# Changes to a nanobody against a bacterial DUF302 domain-containing protein

Target sequence: MDQFFILDTPKSFEEASAALQEAVLDQGFGVLAVHDLGNTLRSKGLPFPEQCRIFEVCNPQQAAAVLSTTMALNMALPCRISIYTEAGQTRIGMIRPEAMLASLSADPSLREVARAVEASTTAIIEAAAAWPSVSTSLSG

Starting nanobody (VHH): QLQLVESGGGLVQAGGSMRLSCAASRNIANEHMGWHRQAPGKQRELVAKIHRGDTDYADSVKGRFTISRDNTKNTVYLQMNSLKVEDTAVYYCAARVDGERKVYWGQGTQVTVSS

This is the structural model for those sequences.
């Protein structure tokens, strides 16, 4: 529980995926890669009924600041935010960057940067998980 | 913990009306509440939502469905008029409690619209 930050969303899987991409850009991050793990597993013939999409997201200034404390931390980057289904519920979550980075390095200069990273990624997930919007021109 | 129990579903003729109820186990006056539905073979979709006095509807139901809330009974309603065969689905009540990470869902109630 404390290792993960996970929000349920009433959005569908695809709505949440689109919202996450927008939220990443709004927070000054970029999407470096998107992995549709669920589709990959099914394409390999595995009976995998859930949806799972993993977004690699990066703020270059924050990444550089993390790596300036120790290069070994590259193995914990970029931040990964996942959207998945479980028991009929769409969820958006991540391993908490602050705790993960602190477990890998005791450098006190990392602490402030790691907090900033987690604040940004938390805001991204909160925006993506919000109740779906229906535009005024398309509202039913 | 919040529990939601839907009721009011069943069989109805096309063109008919039906009202669904969602009873909440505690006060919901300030919470985001919604109705979603899932037809066979389709993804669950938002039908209507209410937050305090603000309501919103999917295009496919606008003008036919009305969401409302009775805070004295901790109950949210979905009034469905001019029902169509394509409205056939399991209807779920959902809630997002401010400050919580979870979405609470009811068990669903079947609505079947026959021609």
């Amino acid at each position: 529980m404390d290792q993960f930050f996970i929000l349920d969303t009433p959005k569908s899987f695809e709505e949440a995926s689109a919202a996450l991409q927008e939220a990443v850009l709004d927070q000054g991050f970029g999407v470096l890669a998107v992995h549709d793990l669920g589709n990959t597993l099914r394409s390999k013939g595995l009976p995998f009924p859930e949806q799972c999409r993993i977004f690699e997201v990066c703020n270059p200034q924050q990444a550089a600041a993390v790596l300036s404390t120790t290069m070994a931390l590259n193995m914990a980057l970029p931040c990964r935010i996942s959207i998945y289904t479980e028991a009929g519920q769409t969820r958006i979550g991540m391993i908490r960057p602050e705790a993960m980075l602190a477990s890998l390095s005791a450098d006190p200069s990392l602490r402030e940067v790691a907090r900033a990273v987690e604040a940004s990624t938390t805001a991204i997930i909160e925006a993506a998980a919000a109740w779906p919007s229906v535009s005024t021109s398309l509202s039913g | 913990q919040l529990q939601l129990v839907e009721s009011g579903g069943g069989l109805v003729q096309a063109g008919g009306s039906m009202r669904l109820s969602c009873a909440a186990s505690r006060n919901i006056a300030n919470e985001h509440m919604g109705w979603h539905r899932q037809a066979p073979g389709k993804q669950r979709e938002l039908v209507a939502k209410i937050h305090r006095g603000d309501t919103d509807y999917a295009d496919s139901v606008k003008g036919r469905f009305t969401i409302s809330r009775d805070n004295t009974k901790n109950t949210v309603y979905l009034q469905m008029n001019s029902l169509k065969v394509e409205d056939t689905a399991v209807y779920y009540c959902a809630a997002r409690v401010d400050g919580e990470r979870k979405v609470y869902w009811g068990q669903g109630t079947q609505v079947t619209v026959s021609s």

The site combined the target's N-terminal strand and following loop (Phe5 to Pro10), the region around Gln89, and a C-terminal loop including Trp131 to Val134. The binder's CDR3 ran along the strand, while residues from all three CDRs met target Trp131. Numbering is sequential along each chain.

Every structure and binding verdict here was predicted from a modeled interface, not measured. Each design was made from, and compared with, the best so far: the incumbent.

1. The CDR3 change p.Arg96Leu ranked worse than the starting nanobody, which remained the incumbent. Binder Arg96 had hydrogen-bonded to the backbone of target Asp8 and Ala129 and rested against Trp131. Leucine's side chain cannot form such bonds, which may explain why this design had no reliable placement on the target.

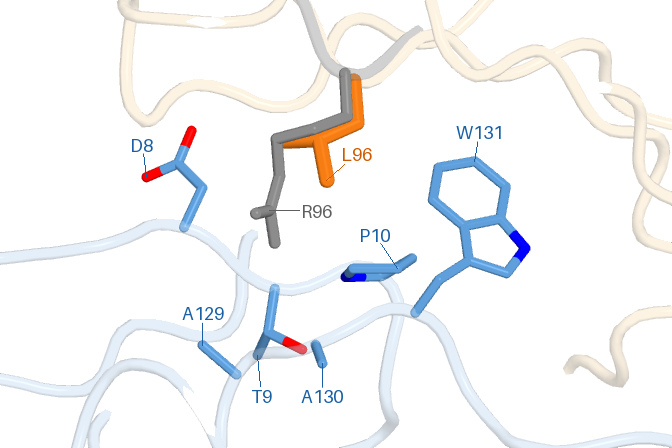
The p.Arg96Leu change, with the old side chain gray, the new one orange, and target residues including Asp8, Ala129 and Trp131 blue. Throughout, dashed lines are the polar contacts of just the one model drawn; the description keeps to bonds found in a majority of the models.

2. In CDR2, p.Tyr57Ser had a positive predicted effect and was carried forward. Tyrosine had only grazed target Val134, and serine made no consistent contact, so the contacts did not explain the gain.

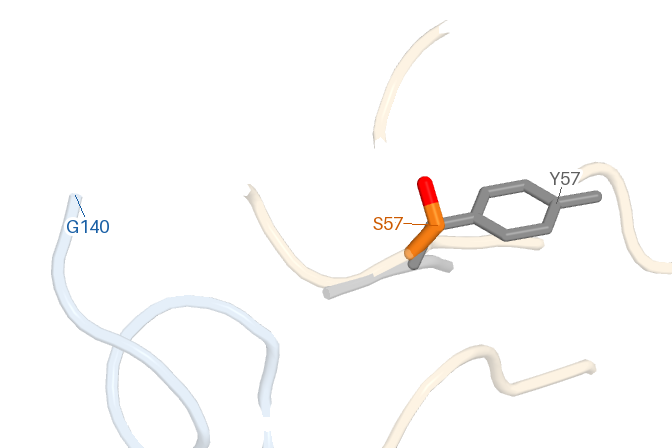
The p.Tyr57Ser change with target Gly140.

3. The design with p.Arg101Tyr in CDR3 ranked worse and was dropped. Arginine had lain against target Phe5 and Leu7 and paired its backbone with that of Asp8, despite the nearby positive charge of target Arg96. Tyrosine removed that like charge but left the binding geometry uncertain, perhaps because a rigid ring fitted the strand less well.

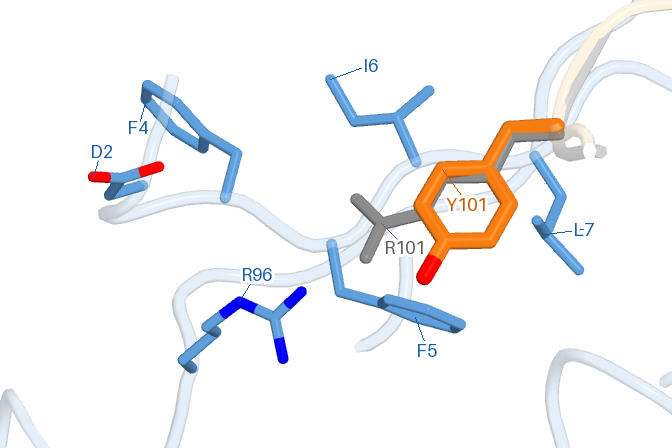
The p.Arg101Tyr change with target Phe5, Leu7 and Arg96.

4. With p.Arg96His in CDR3, the predicted effect was strongly negative, and the incumbent stood. No dependable complex emerged. Histidine can form hydrogen bonds, but its short, stiff side chain may have failed to reach arginine's partners, the backbones of target Asp8 and Ala129, or to find substitutes.

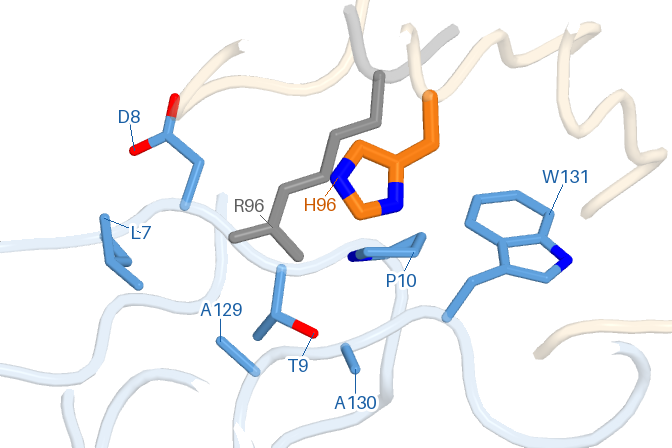
The p.Arg96His change with target Asp8, Ala129 and Trp131.

5. The CDR2 change p.Ser57Thr ranked about the same, so serine stayed. Threonine, a methyl group larger, brushed target Val134 where serine had no lasting contact. Binder Leu46 also met target Val134, and binder Lys102 met target Asp8, without any clear benefit.

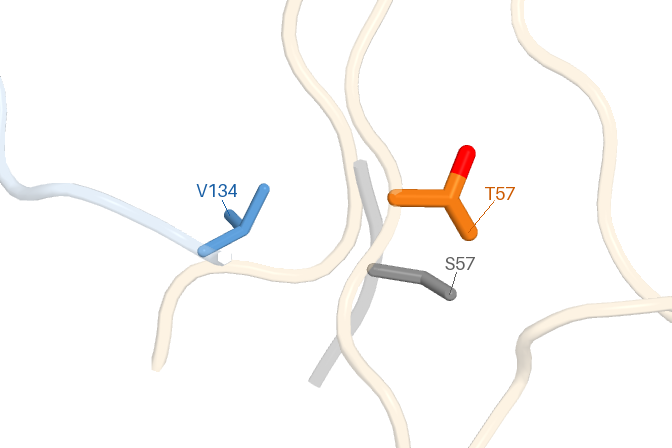
The p.Ser57Thr change with target Val134.

6. Also in CDR2, p.Asp56Phe ranked far worse and was discarded. Aspartate had sat against target Val134, whereas the new design could not be placed with confidence. Although valine is hydrophobic, it lies between serines in this loop, which probably suited a small polar partner better than a bulky ring.

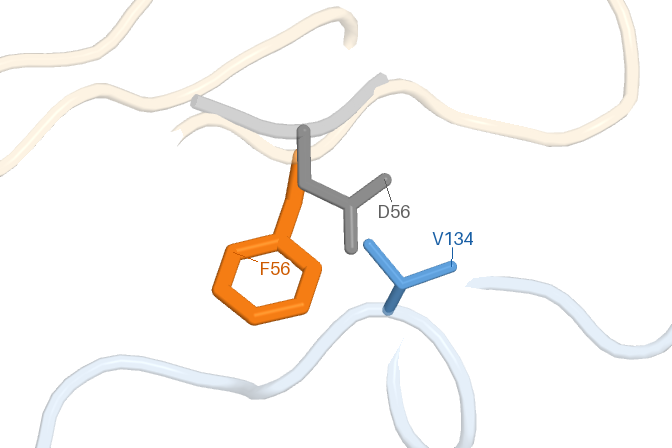
The p.Asp56Phe change overlaid on the incumbent's pose, with target Val134.

7. Combining p.Ser57Tyr in CDR2 with p.Val103Arg in CDR3 had a strongly negative predicted effect, and neither was kept. Binder Ser57 had lacked a regular partner, while Val103 had touched target Asp8 and Thr9, with a backbone hydrogen bond to Asp8. This design had no trustworthy pose, yet differed from the starting nanobody only by Arg103, suggesting that a long, charged side chain fitted poorly there.

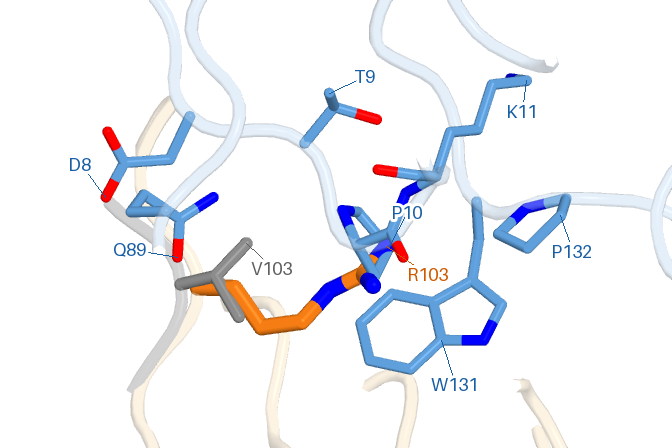
The p.Val103Arg change overlaid on the incumbent's pose, with target Asp8, Thr9, Pro10 and Lys11.

8. The pair p.Gly34Asn in CDR1 and p.Asp56Tyr in CDR2 ranked far worse, leaving the incumbent in place. Glycine had skimmed target Trp131 and aspartate had contacted target Val134; where their replacements sat was uncertain. The result echoed the aromatic change in design 6, although adding a side chain at position 34 could also have caused crowding.

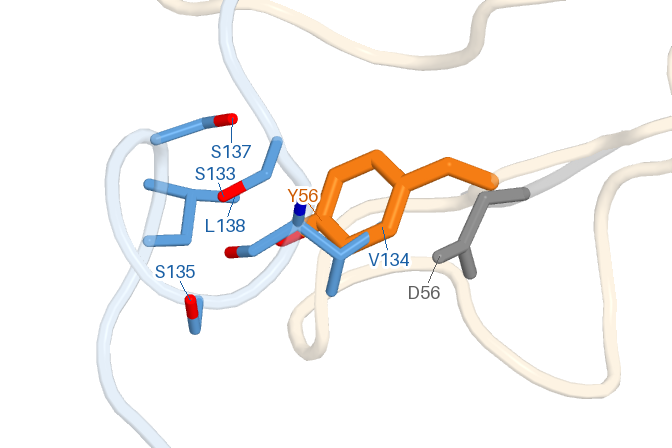
The p.Asp56Tyr change overlaid on the incumbent's pose, with target Ser133, Val134 and Ser135.

9. Together, the CDR3 changes p.Arg96Thr and p.Val103Leu ranked better, giving a new incumbent. Threonine lost arginine's bonds to the target backbone but hydrogen-bonded to Trp131 while still leaning on it. Leucine kept valine's contacts with target Asp8, touched Pro10 instead of Thr9, and added a backbone hydrogen bond to Gln89. The pose shifted: binder Leu46 reached target Val134, and binder Asp56 hydrogen-bonded to target Ser135 and the Val134 backbone. A closer fit to that loop may have helped, but neither change could be credited alone.

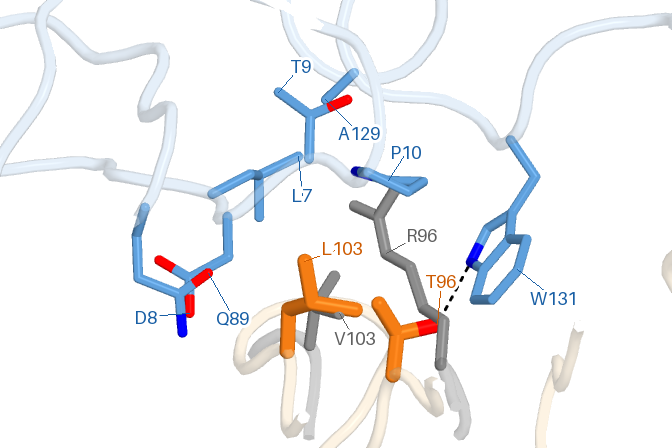
The p.Arg96Thr and p.Val103Leu changes with target Asp8, Pro10, Gln89 and Trp131.

10. For p.His32Ile with p.Met33Val, both in CDR1, the predicted effect was positive, and both were retained. Like their predecessors, Ile32 pressed against target Trp131 and Val33 scarcely reached it. New contacts joined binder Asp56, Ala58 and Leu103 to target Ser133, Val134 and Trp131, respectively, while the hydrogen bonds from Asp56 to target Ser135 and from Leu103 to target Gln89 disappeared. Nonpolar isoleucine plausibly suited the indole ring, though its contribution was not isolated.

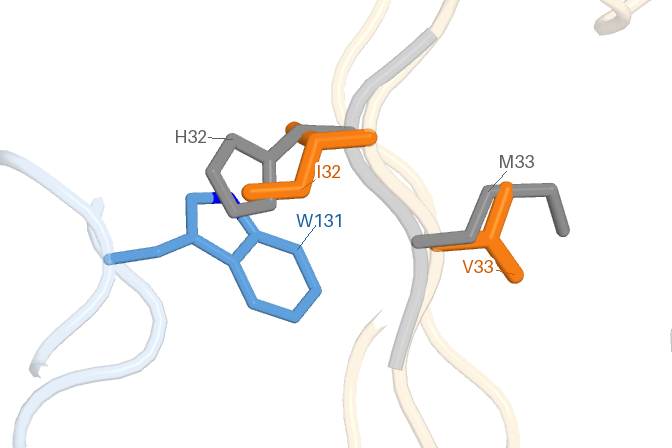
The p.His32Ile and p.Met33Val changes with target Trp131.

11. The design carrying p.Ile32Val in CDR1 and p.Thr96Asn in CDR3 ranked far worse and was set aside. Both original residues had contacted target Trp131, and no convincing arrangement was found without them. Valine may have covered less of the ring, or asparagine may have misplaced the hydrogen bond; the effects could not be separated.

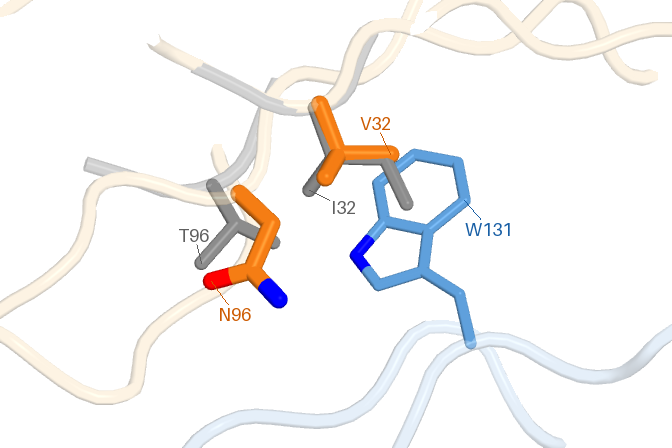
The p.Ile32Val and p.Thr96Asn changes overlaid on the incumbent's pose, with target Trp131.

12. The predicted effect of p.Thr96Gln in CDR3 was roughly neutral, and threonine remained. Glutamine likewise touched and hydrogen-bonded to target Trp131, suggesting that a well-placed polar group mattered more than length. Binder Gln43 gained a hydrogen bond to target Ser12, while binder Leu103 lost contact with target Gln89.

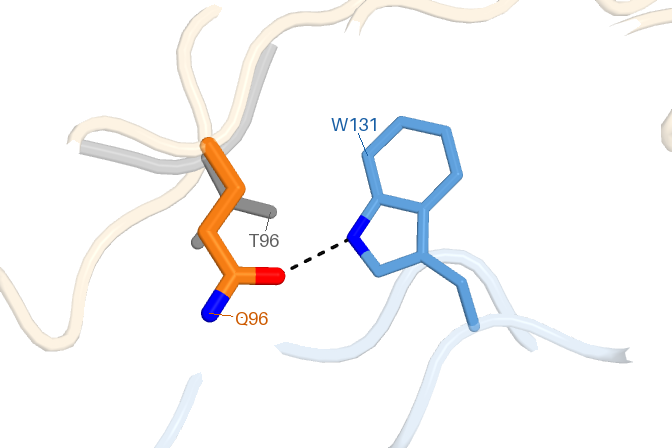
The p.Thr96Gln change with target Trp131.

13. With p.Lys102Arg in CDR3, the design ranked about level with the incumbent and was not adopted. Lysine had made glancing contact with target Asp8, while arginine lay near the like charge of target Arg91. Exchanging positive side chains at this marginal contact apparently mattered little.

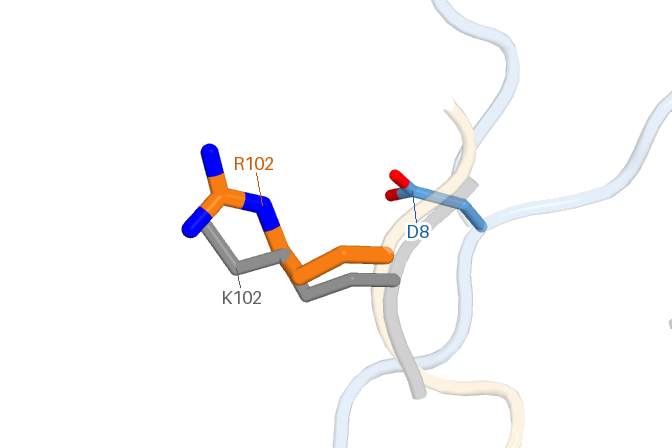
The p.Lys102Arg change with target Asp8.

14. The neighboring change p.Arg101Trp had a strongly negative predicted effect, so arginine stayed. It had contacted target Leu7 and the Asp8 backbone, near target Arg96, whereas tryptophan gave no credible pose. As with tyrosine, a broad ring seemed a poor substitute for a slender, flexible chain.

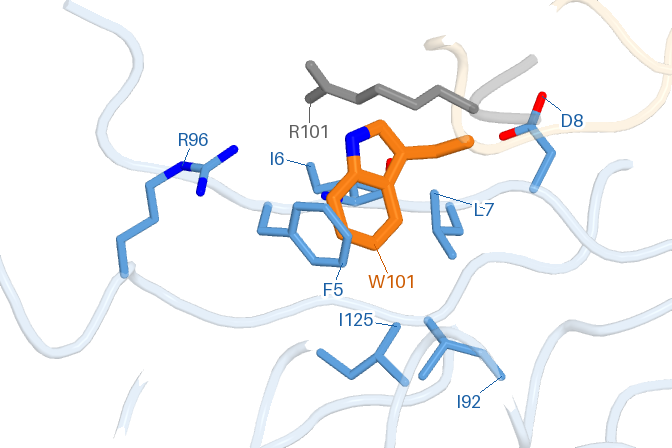
The p.Arg101Trp change overlaid on the incumbent's pose, with target Phe5, Leu7, Asp8 and Arg96.

15. In CDR3, p.Gly99Ser ranked better and joined the incumbent. Neither residue touched the target consistently, and binder Thr96 stopped packing against target Trp131, so the contacts offered no explanation. Serine might have restrained the loop, being less flexible than glycine.

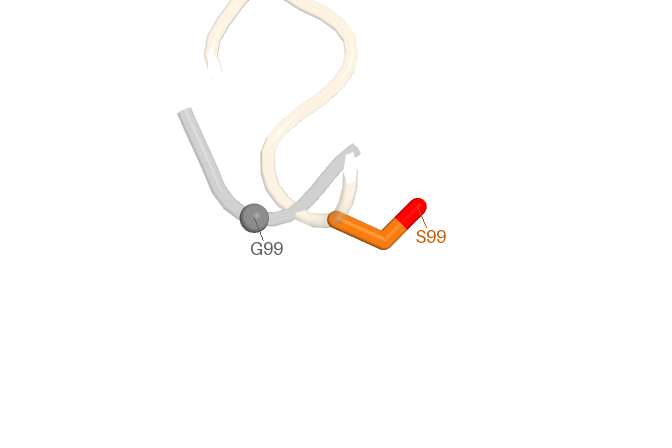
The p.Gly99Ser change, with no target residue near enough to draw.

16. Pairing p.Lys49Phe in CDR2 with p.Ala94Tyr in CDR3 ranked far worse, and neither was carried forward. Both original residues had bordered target Trp131, with lysine also hydrogen-bonding to the backbones of Trp131 and Pro132. The new complex was too uncertain to interpret. Lost hydrogen bonds, crowding by the rings, or both could have been responsible.

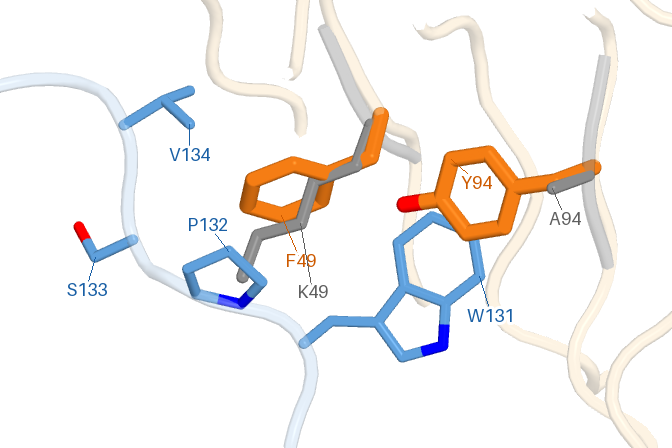
The p.Lys49Phe and p.Ala94Tyr changes overlaid on the incumbent's pose, with target Trp131 to Val134.

Design 15 was the best overall, ranking far better than the starting nanobody, with a confidently predicted interface. It carried p.His32Ile, p.Met33Val, p.Tyr57Ser, p.Arg96Thr, p.Gly99Ser and p.Val103Leu.

Final sequence: QLQLVESGGGLVQAGGSMRLSCAASRNIANEIVGWHRQAPGKQRELVAKIHRGDTDSADSVKGRFTISRDNTKNTVYLQMNSLKVEDTAVYYCAATVDSERKLYWGQGTQVTVSS

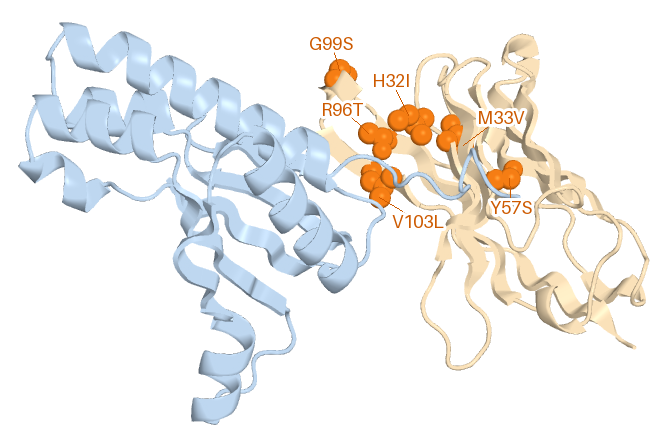
The whole final complex, with the target pale blue, the binder pale orange, and side chains that differ from the start as orange spheres.

The predictions favored a binder that surrounded target Trp131 with Ile32, His36, Leu46, Ala94 and Leu103, while Lys49 donated hydrogen bonds to the adjoining target backbone. Binder position 96 suited a polar side chain able to bond to that tryptophan, either threonine or glutamine. Farther along, small, polar Asp56 engaged target Ser133 to Ser135, with binder Leu46 and Ala58 against Val134. Along the target's N-terminal strand and loop, the favored binder residues were flexible Arg101 and aliphatic Leu103, both with backbone hydrogen bonds to target Asp8, and Trp105 against target Pro10 and Gln89. Serine was favored at binder positions 57 and 99 without steady contact.

The predictions disfavored aromatic rings at binder positions 56 and 101, leucine or histidine at 96, and probably arginine at 103. Val32 with Asn96, and Phe49 with Tyr94, were disfavored as pairs, with their individual effects unknown.